# A Helical Minibinder Against a Putative Pre-16S rRNA Nuclease

A methionine, the second of two side by side in a surface loop, marks this site on the putative pre-16S rRNA nuclease of *Oleidesulfovibrio alaskensis*. Facing it is a three-helix minibinder of 63 residues. All structures and binding outcomes here are computed, and none is measured.

Target sequence: MKYLGIDYGTRRTGIAVTDGAGMMAFPRRTIVMSTRDAFFAELLSVVEEERPAGVVVGLPLLAGGEETLITRQVRNFVARLRRRSSLPVYLVAEELSSFEAGEDLREAGLSFREREAVVDQQAAVRILESFLNLPEDRRIPLEG

Starting binder: STVDYFLERAPPVIAKLRAKGKSSDEVRARLRSIVRQMFAGQGPTDAEIDAMAEVAIRLADAQ

Here is the predicted structure of the unmutated complex.
Amino acid sequence: MKYLGIDYGTRRTGIAVTDGAGMMAFPRRTIVMSTRDAFFAELLSVVEEERPAGVVVGLPLLAGGEETLITRQVRNFVARLRRRSSLPVYLVAEELSSFEAGEDLREAGLSFREREAVVDQQAAVRILESFLNLPEDRRIPLEG
Amino acid sequence: STVDYFLERAPPVIAKLRAKGKSSDEVRARLRSIVRQMFAGQGPTDAEIDAMAEVAIRLADAQ
């Protein structure tokens, strides 16, 4: 099955996709936030083009599973996505370092930084690779 | 490049397919399908797609 991978950021969001059998993940696109409506229009156009069986979103957490502001921003994104699409959504936990958590908070609240498009898309590839390494019975979409 | 990306990641995919008992023909067919999807059907000819799949197999066999 084909999956779409998302590394959500408030300014830049990386997109990756698998092949139709879910054997290889590869970079697809970076979406730059302008407005929320424009962002979701572009994201849903990618979904229509790729026709995935599900969407895999990276969920950044501190060590021990502690949530931060960045985690909450991702959860809010997922809620908005689920109101706009009936596709199954999967979360893949990613451990944040204290440095990464600090950088993301600055981006979310205080400053912008330019990222290379390749970096954003490679983060989305890593999310998909982690998901594809799970046994199939451990791939559980969000309920409700 | 897209070719370099594919060749770097193909050996572990080949190993996984072989571990599932896929034949050499099935492995080649899957690799060709991956290449077509990576290029979105744009650019490479069927001959080039076949060549990329064969290079990937040789790289996997050399490991």

That methionine is Met24. Binder helix 1 surrounds it with Phe6, Arg9 and Val13, while Val13, Lys16 and Leu17 cover target Met23. Binder Tyr5 lies along the adjoining target strand, and Arg9 forms a salt bridge with target Glu129. Binder helix 2 contributes Arg30, Ile34, Gln37 and Met38.

Each design is made from, and compared with, the parent sequence, meaning the best design so far.

## The strand and the methionine loop

Carrying Y5F/A51R, the binder is improved in predicted binding over the starting sequence. Position 5 gives up a hydrogen bond to the backbone of target Ala25, still rests on target Ala25, Phe26 and Pro27, and gains target Val125. Phenylalanine may suit this nonpolar patch better, although Arg51 on binder helix 3 could contribute without a steady contact. Both edits are carried forward.

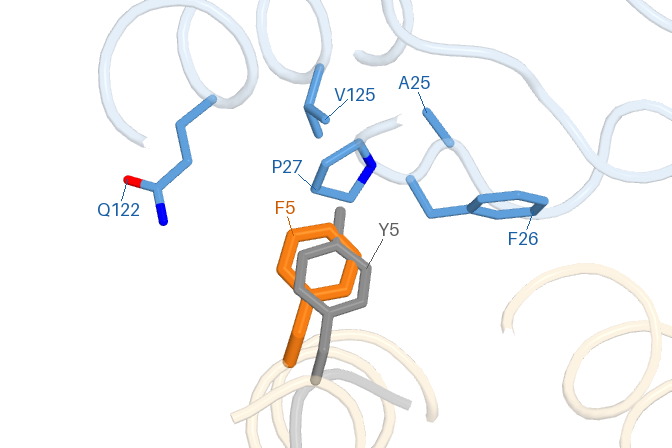
Y5F beside target Ala25, Phe26, Pro27 and Val125, with the old side chain gray, the new one orange and target residues blue. Only one of the repeated predictions is pictured each time, with dashes for its possible hydrogen bonds; only those that persist from model to model count as bonds in the text.

With V13F/K16L in place, the binder is expected to bind far worse, and it cannot be placed reliably on the target. Both original residues touch target Met23. A ring may be too bulky for the valine's space, or leucine may lack the reach of lysine.

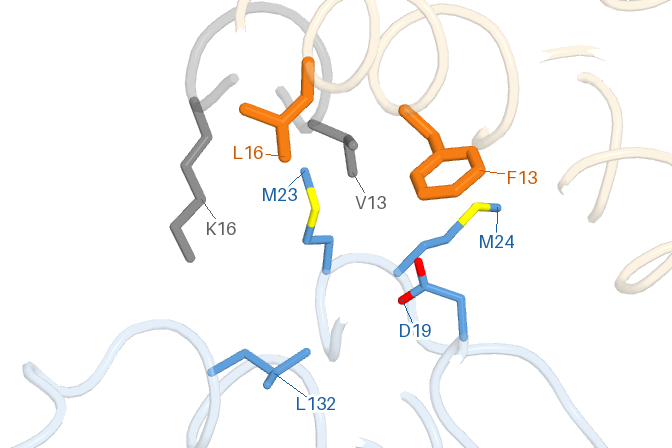
V13F/K16L with target Asp19, Met23, Met24 and Leu132.

For the I34T/M38V design, predicted affinity falls sharply, and no dependable complex emerges. In the parent sequence, Ile34 lies against target Asp19 and Met24, and Met38 against target Phe26. Shortening both side chains probably strips too much nonpolar surface from helix 2.

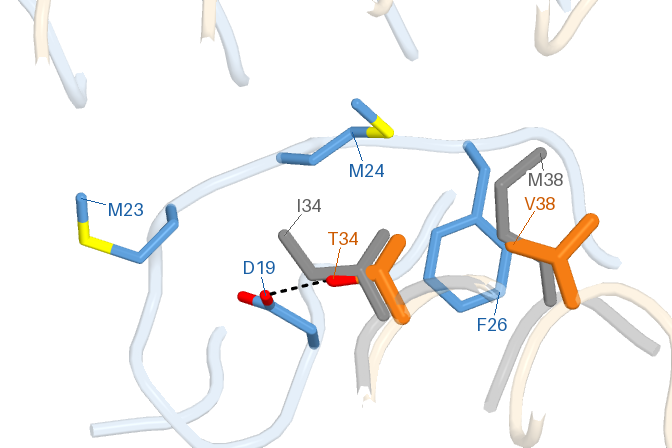
I34T/M38V with target Asp19, Met23, Met24 and Phe26.

What F5W/F6M does to modelled binding is reduce it greatly, leaving the binder's placement uncertain. Tryptophan may overfill the space along the target strand, while methionine may cover target Met24 less well than the flat ring of binder Phe6.

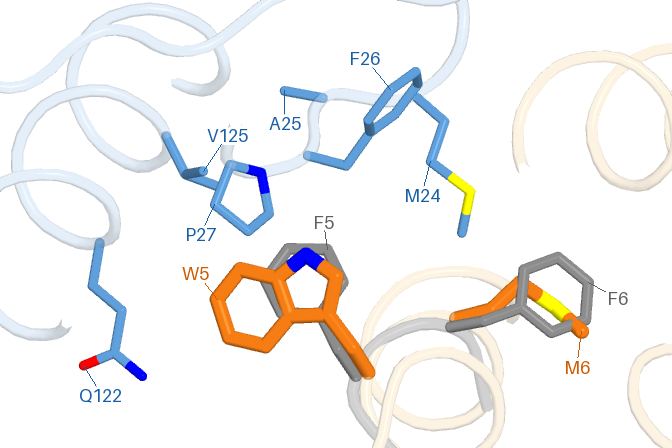
F5W/F6M with target Met24, Ala25, Phe26, Pro27 and Val125.

Carrying F5Q/F6M, the binder forms a far weaker predicted interaction than the parent sequence, again without a clear binding mode. Glutamine brings a polar amide to a nonpolar patch. Because this design shares F6M with the previous one, neither loss can be assigned to position 5 alone.

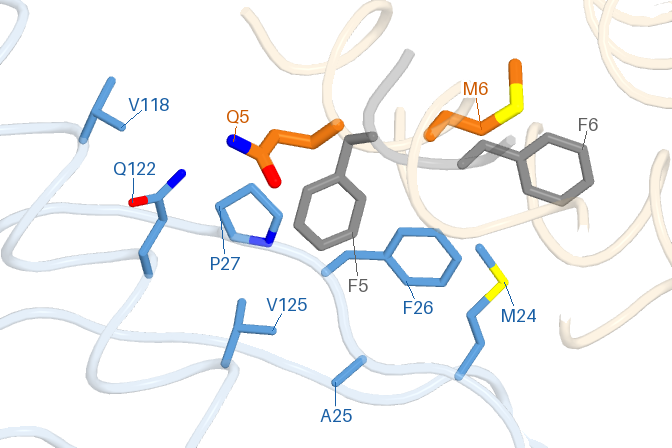
F5Q/F6M with target Met24, Phe26, Pro27 and Val125.

Carrying R30S/M38A, the binder is severely impaired in computed binding and has no settled position. Binder Arg30 leans on target Ala21 and Met23 in the parent sequence, though its starting salt bridge to target Asp19 is already absent. Trimming it along with Met38 would plausibly loosen helix 2 from both loop and strand.

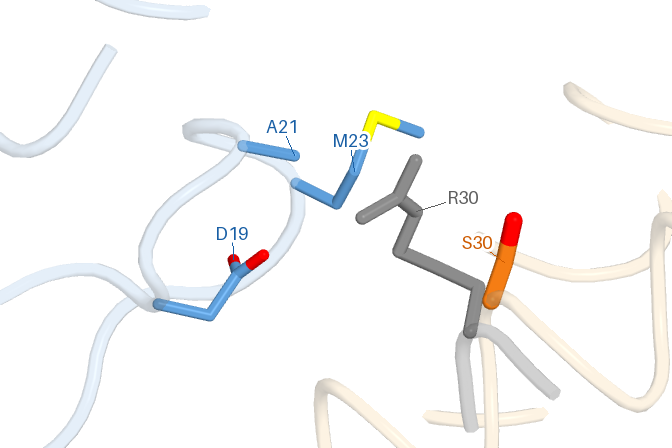
R30S with target Asp19, Ala21 and Met23.

With F5Y/A47E in place, the binder is predicted to bind worse. The restored tyrosine regains its hydrogen bond to target Ala25 but no longer packs against that residue or target Val125. This agrees with the first design in suggesting that nonpolar fit outweighs the hydrogen bond, although binder Glu47, which has no steady contact, may also play a part.

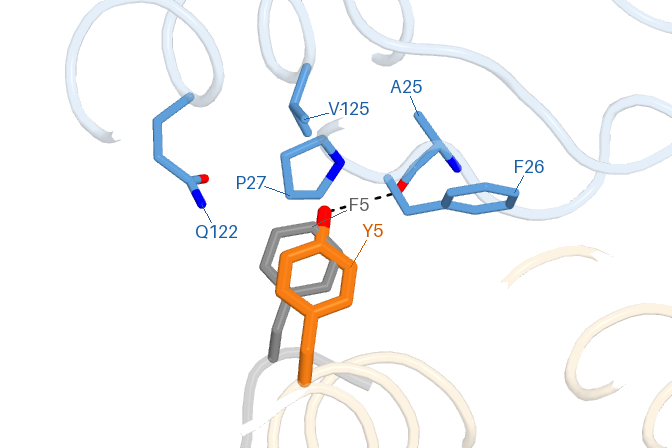
F5Y with target Ala25, Phe26, Pro27 and Val125.

For the V13M/L17I design, computed affinity falls steeply, with no trustworthy bound structure. Both edits keep the surface facing target Met23 hydrophobic but alter its length or branching. The target's methionines therefore seem to need a matching shape as well as a greasy partner.

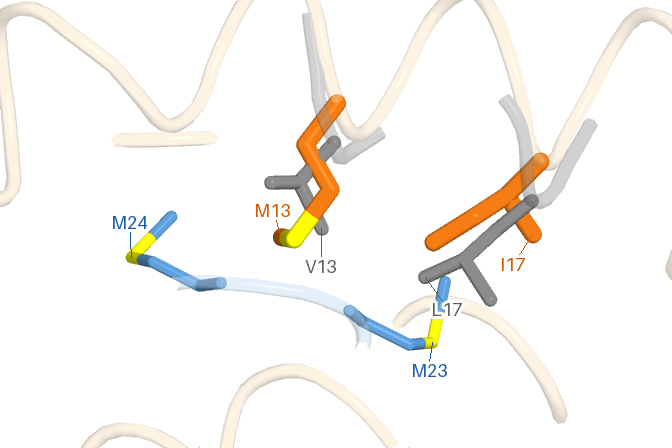
V13M/L17I with target Met23 and Met24.

The predicted effect of F5Q/R30M is to reduce binding greatly, and the complex becomes ill defined. Losing the ring that joins the target strand to target Val125 is a likely cause, but the replacement of binder Arg30 beside the loop cannot be separated from it.

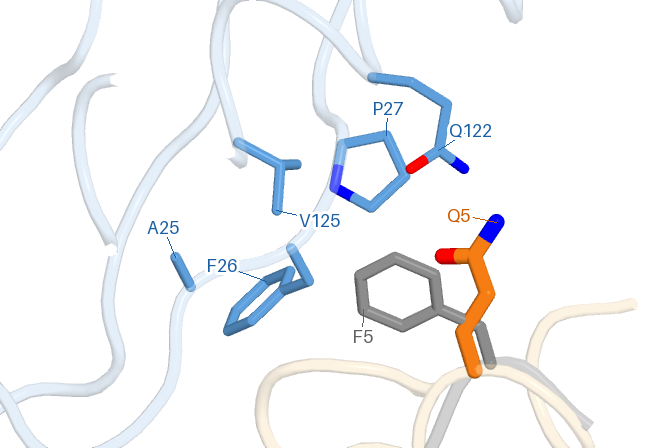
F5Q with target Ala25, Phe26, Pro27 and Val125.

## The contact face and its surroundings

Carrying D4E/V55T, the binder forms a stronger predicted interaction than the parent sequence. Position 4 on helix 1 keeps its charge on a longer side chain, and position 55 on helix 3 becomes more polar. Neither touches the target steadily before or after, so the contacts do not explain the gain. This design becomes the parent sequence.

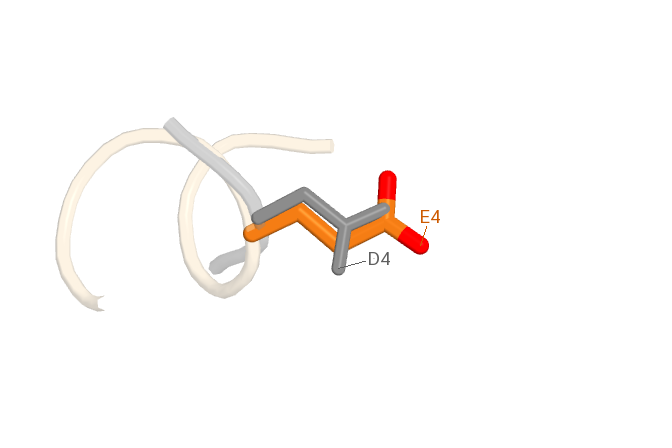
D4E, with no target residue near enough to be drawn.

Carrying F6V/M38F, the binder is heavily impaired in modelled binding. Binder Phe38 reaches target Pro27 as well as Phe26, and binder Ile34 also picks up target Phe26. However, binder Val6 only grazes target Met24, and binder Arg30 loses target Ala21. The added strand contacts apparently cannot make up for a looser hold on the loop.

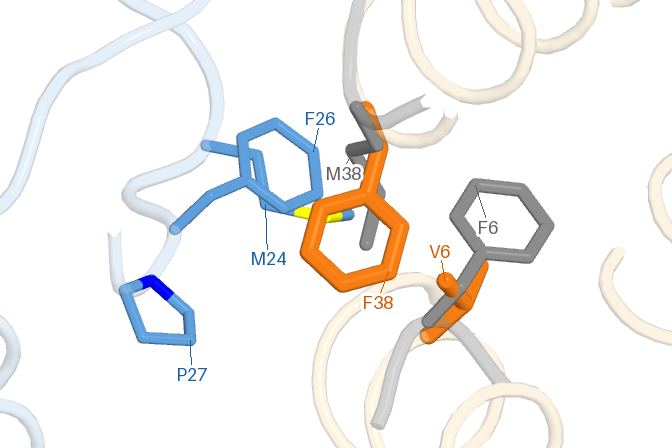
F6V/M38F with target Met24, Phe26 and Pro27.

With F5M/F6Y in place, the binder is expected to bind much worse, and its orientation is unresolved. Methionine replaces a rigid ring on the target strand with a flexible chain, while tyrosine adds a hydroxyl that may be costly to bury near target Met24.

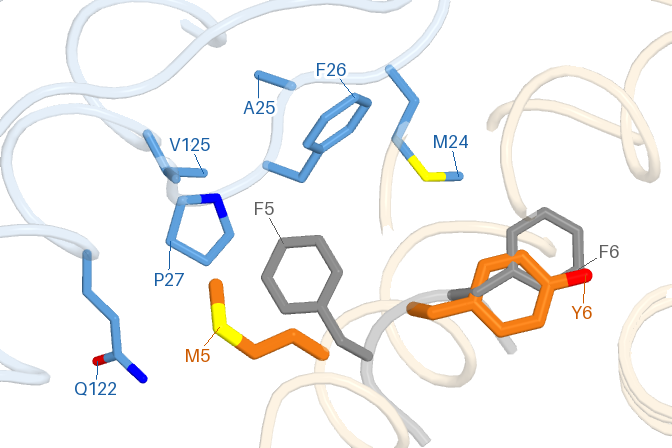
F5M/F6Y with target Met24, Phe26, Pro27 and Val125.

For the A10F/V13Y design, predicted affinity falls far below that of the parent sequence, and no reliable complex is found. Binder Ala10 only brushes target Met24, but a light contact need not mean spare room. Two added rings probably crowd the methionine loop.

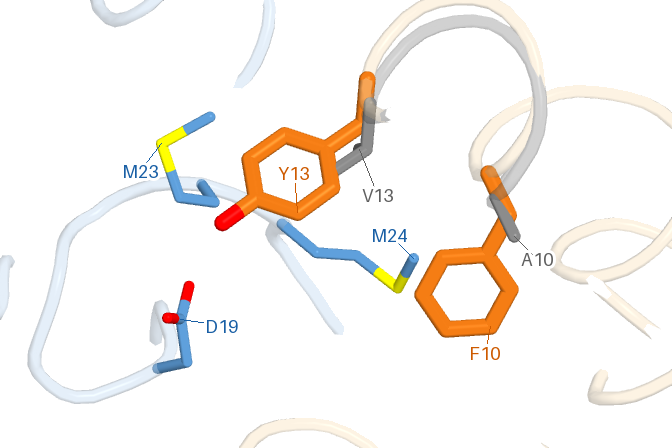
A10F/V13Y laid onto the parent's pose, with target Asp19, Met23 and Met24.

What F5N/Q37G does to computed binding is reduce it severely, with no well-defined placement. Binder Gln37 ordinarily rests on target Asp19 and hydrogen bonds to the backbone of target Gly20. Glycine has no side chain to do either and tends to weaken helices, while asparagine at position 5 seems a poor substitute for a nonpolar ring.

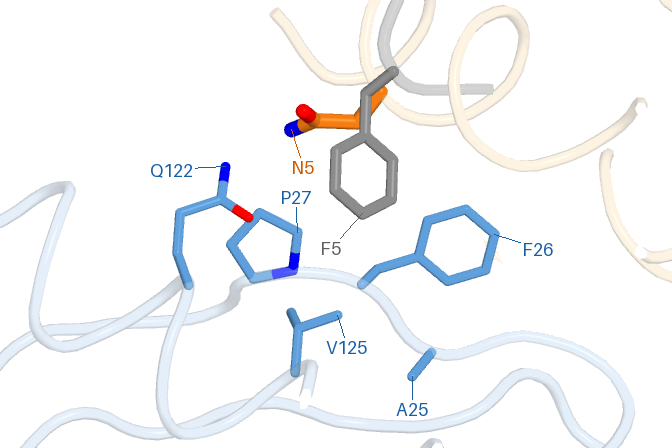
F5N with target Ala25, Phe26, Pro27 and Val125.

Carrying A10I/Q37M, the binder forms a much weaker modelled interaction of uncertain geometry. Methionine is close to glutamine in size but lacks the amide for bonding to target Gly20. Isoleucine may also crowd target Met24, so either edit could be responsible.

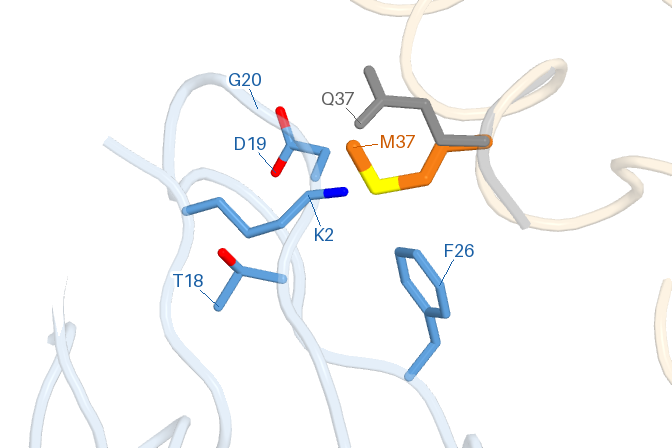
Q37M laid onto the parent's pose, with target Lys2, Asp19, Gly20 and Phe26.

## Along the loop and strand, from target Ala21 to Pro27

Carrying A15R/R30T, the binder is about unchanged in predicted binding, and the parent sequence stays. Position 15 has no steady contact in either form. Binder Thr30 loses target Ala21 and scarcely reaches target Met23, which suggests that the arginine's contacts are dispensable. The earlier losses involving position 30 may thus owe more to the accompanying edits.

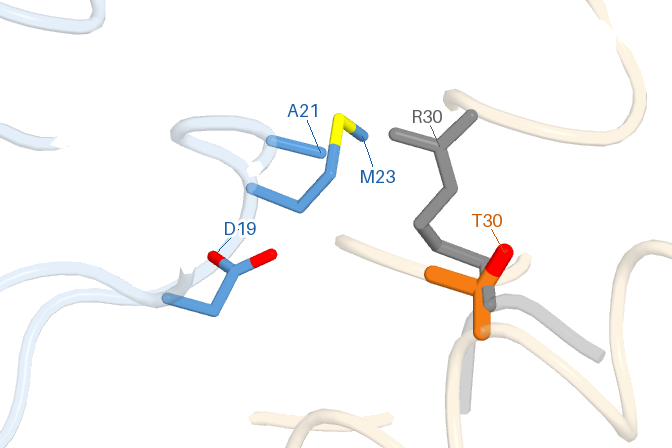
R30T with target Asp19, Ala21 and Met23.

With F5M/F6M in place, the binder is predicted to bind far worse and finds no convincing position. Both side chains remain hydrophobic, so the loss suggests that the target strand, target Met24 or both prefer a rigid aromatic face.

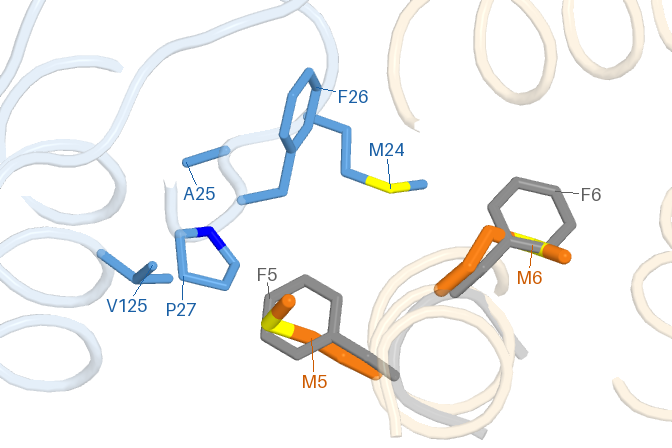
F5M/F6M with target Met24, Ala25, Phe26, Pro27 and Val125.

For the S1P/V35A design, predicted affinity rises. Binder Ser1 has no steady contact, whereas Pro1 settles against target Pro27, extending the nonpolar cover of the strand. That may explain the gain, although position 35 on helix 2, without a steady contact before or after, could act through the fold. Both edits join the parent sequence.

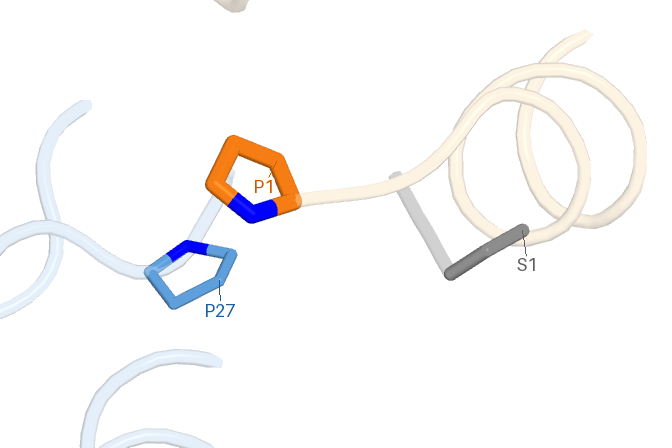
S1P beside target Pro27, with the old binder laid onto the new pose.

What D25A/M38V does to modelled binding is essentially nothing, and the edits are not kept. Binder position 25 stays off the interface, and Val38 still meets target Phe26, though binder Phe5 loses target Ala25. Tolerance of valine here points to I34T as the likelier problem in I34T/M38V, with the caution that the parent sequences differ.

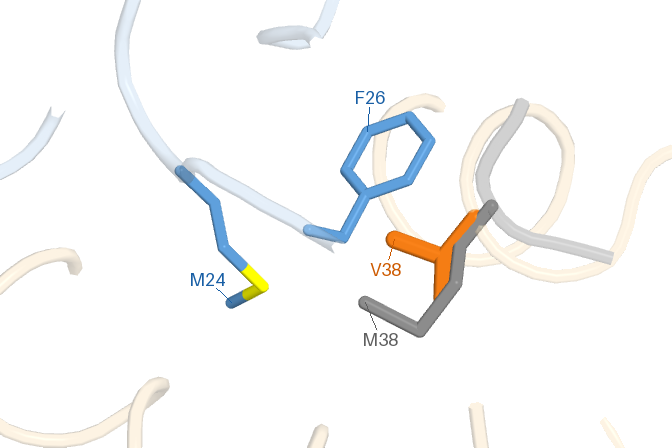
M38V with target Met24 and Phe26.

## The whole interface

The best design overall carries S1P/D4E/Y5F/V35A/A51R/V55T. It is predicted to bind far better than the starting binder, through a confidently modelled interface.

Final binder: PTVEFFLERAPPVIAKLRAKGKSSDEVRARLRSIARQMFAGQGPTDAEIDRMAETAIRLADAQ

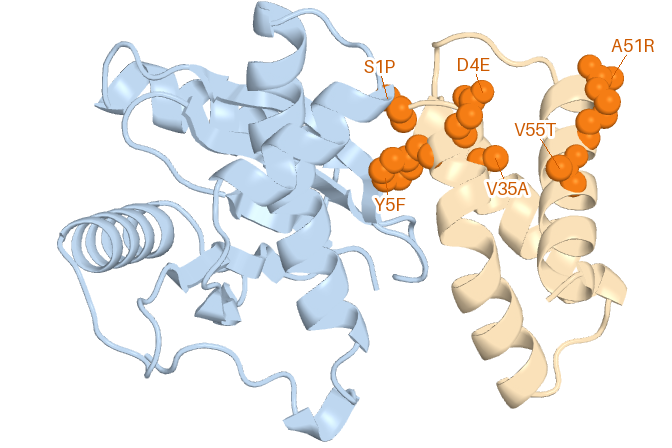
The final complex, with the target pale blue, the binder pale orange and side chains that differ from the start as orange spheres.

The predictions favor a closely fitted nonpolar face over target Met23, Met24 and the Ala25 to Pro27 strand. Because the edits come in pairs, the preference at each position is an inference. Along the strand, the favored binder has Phe5, which also reaches target Val125, together with Pro1 and a hydrophobic residue at 38, where methionine or valine can serve. Around the target methionines it keeps aromatic Phe6, small Ala10, compact Val13, and the aliphatic chains of Lys16, Leu17 and Ile34. Two polar links complete the face: binder Arg9 to target Glu129, which no edit tests, and binder Gln37 to the backbone of target Gly20. Binder position 30 appears more forgiving.

The predictions disfavor polar residues at binder position 5, replacing Phe6, adding bulk at 10 and 13, making 34 smaller and polar, and removing the amide at 37. They favor leaving the fit around target Met24 intact and making changes at or beyond its edges.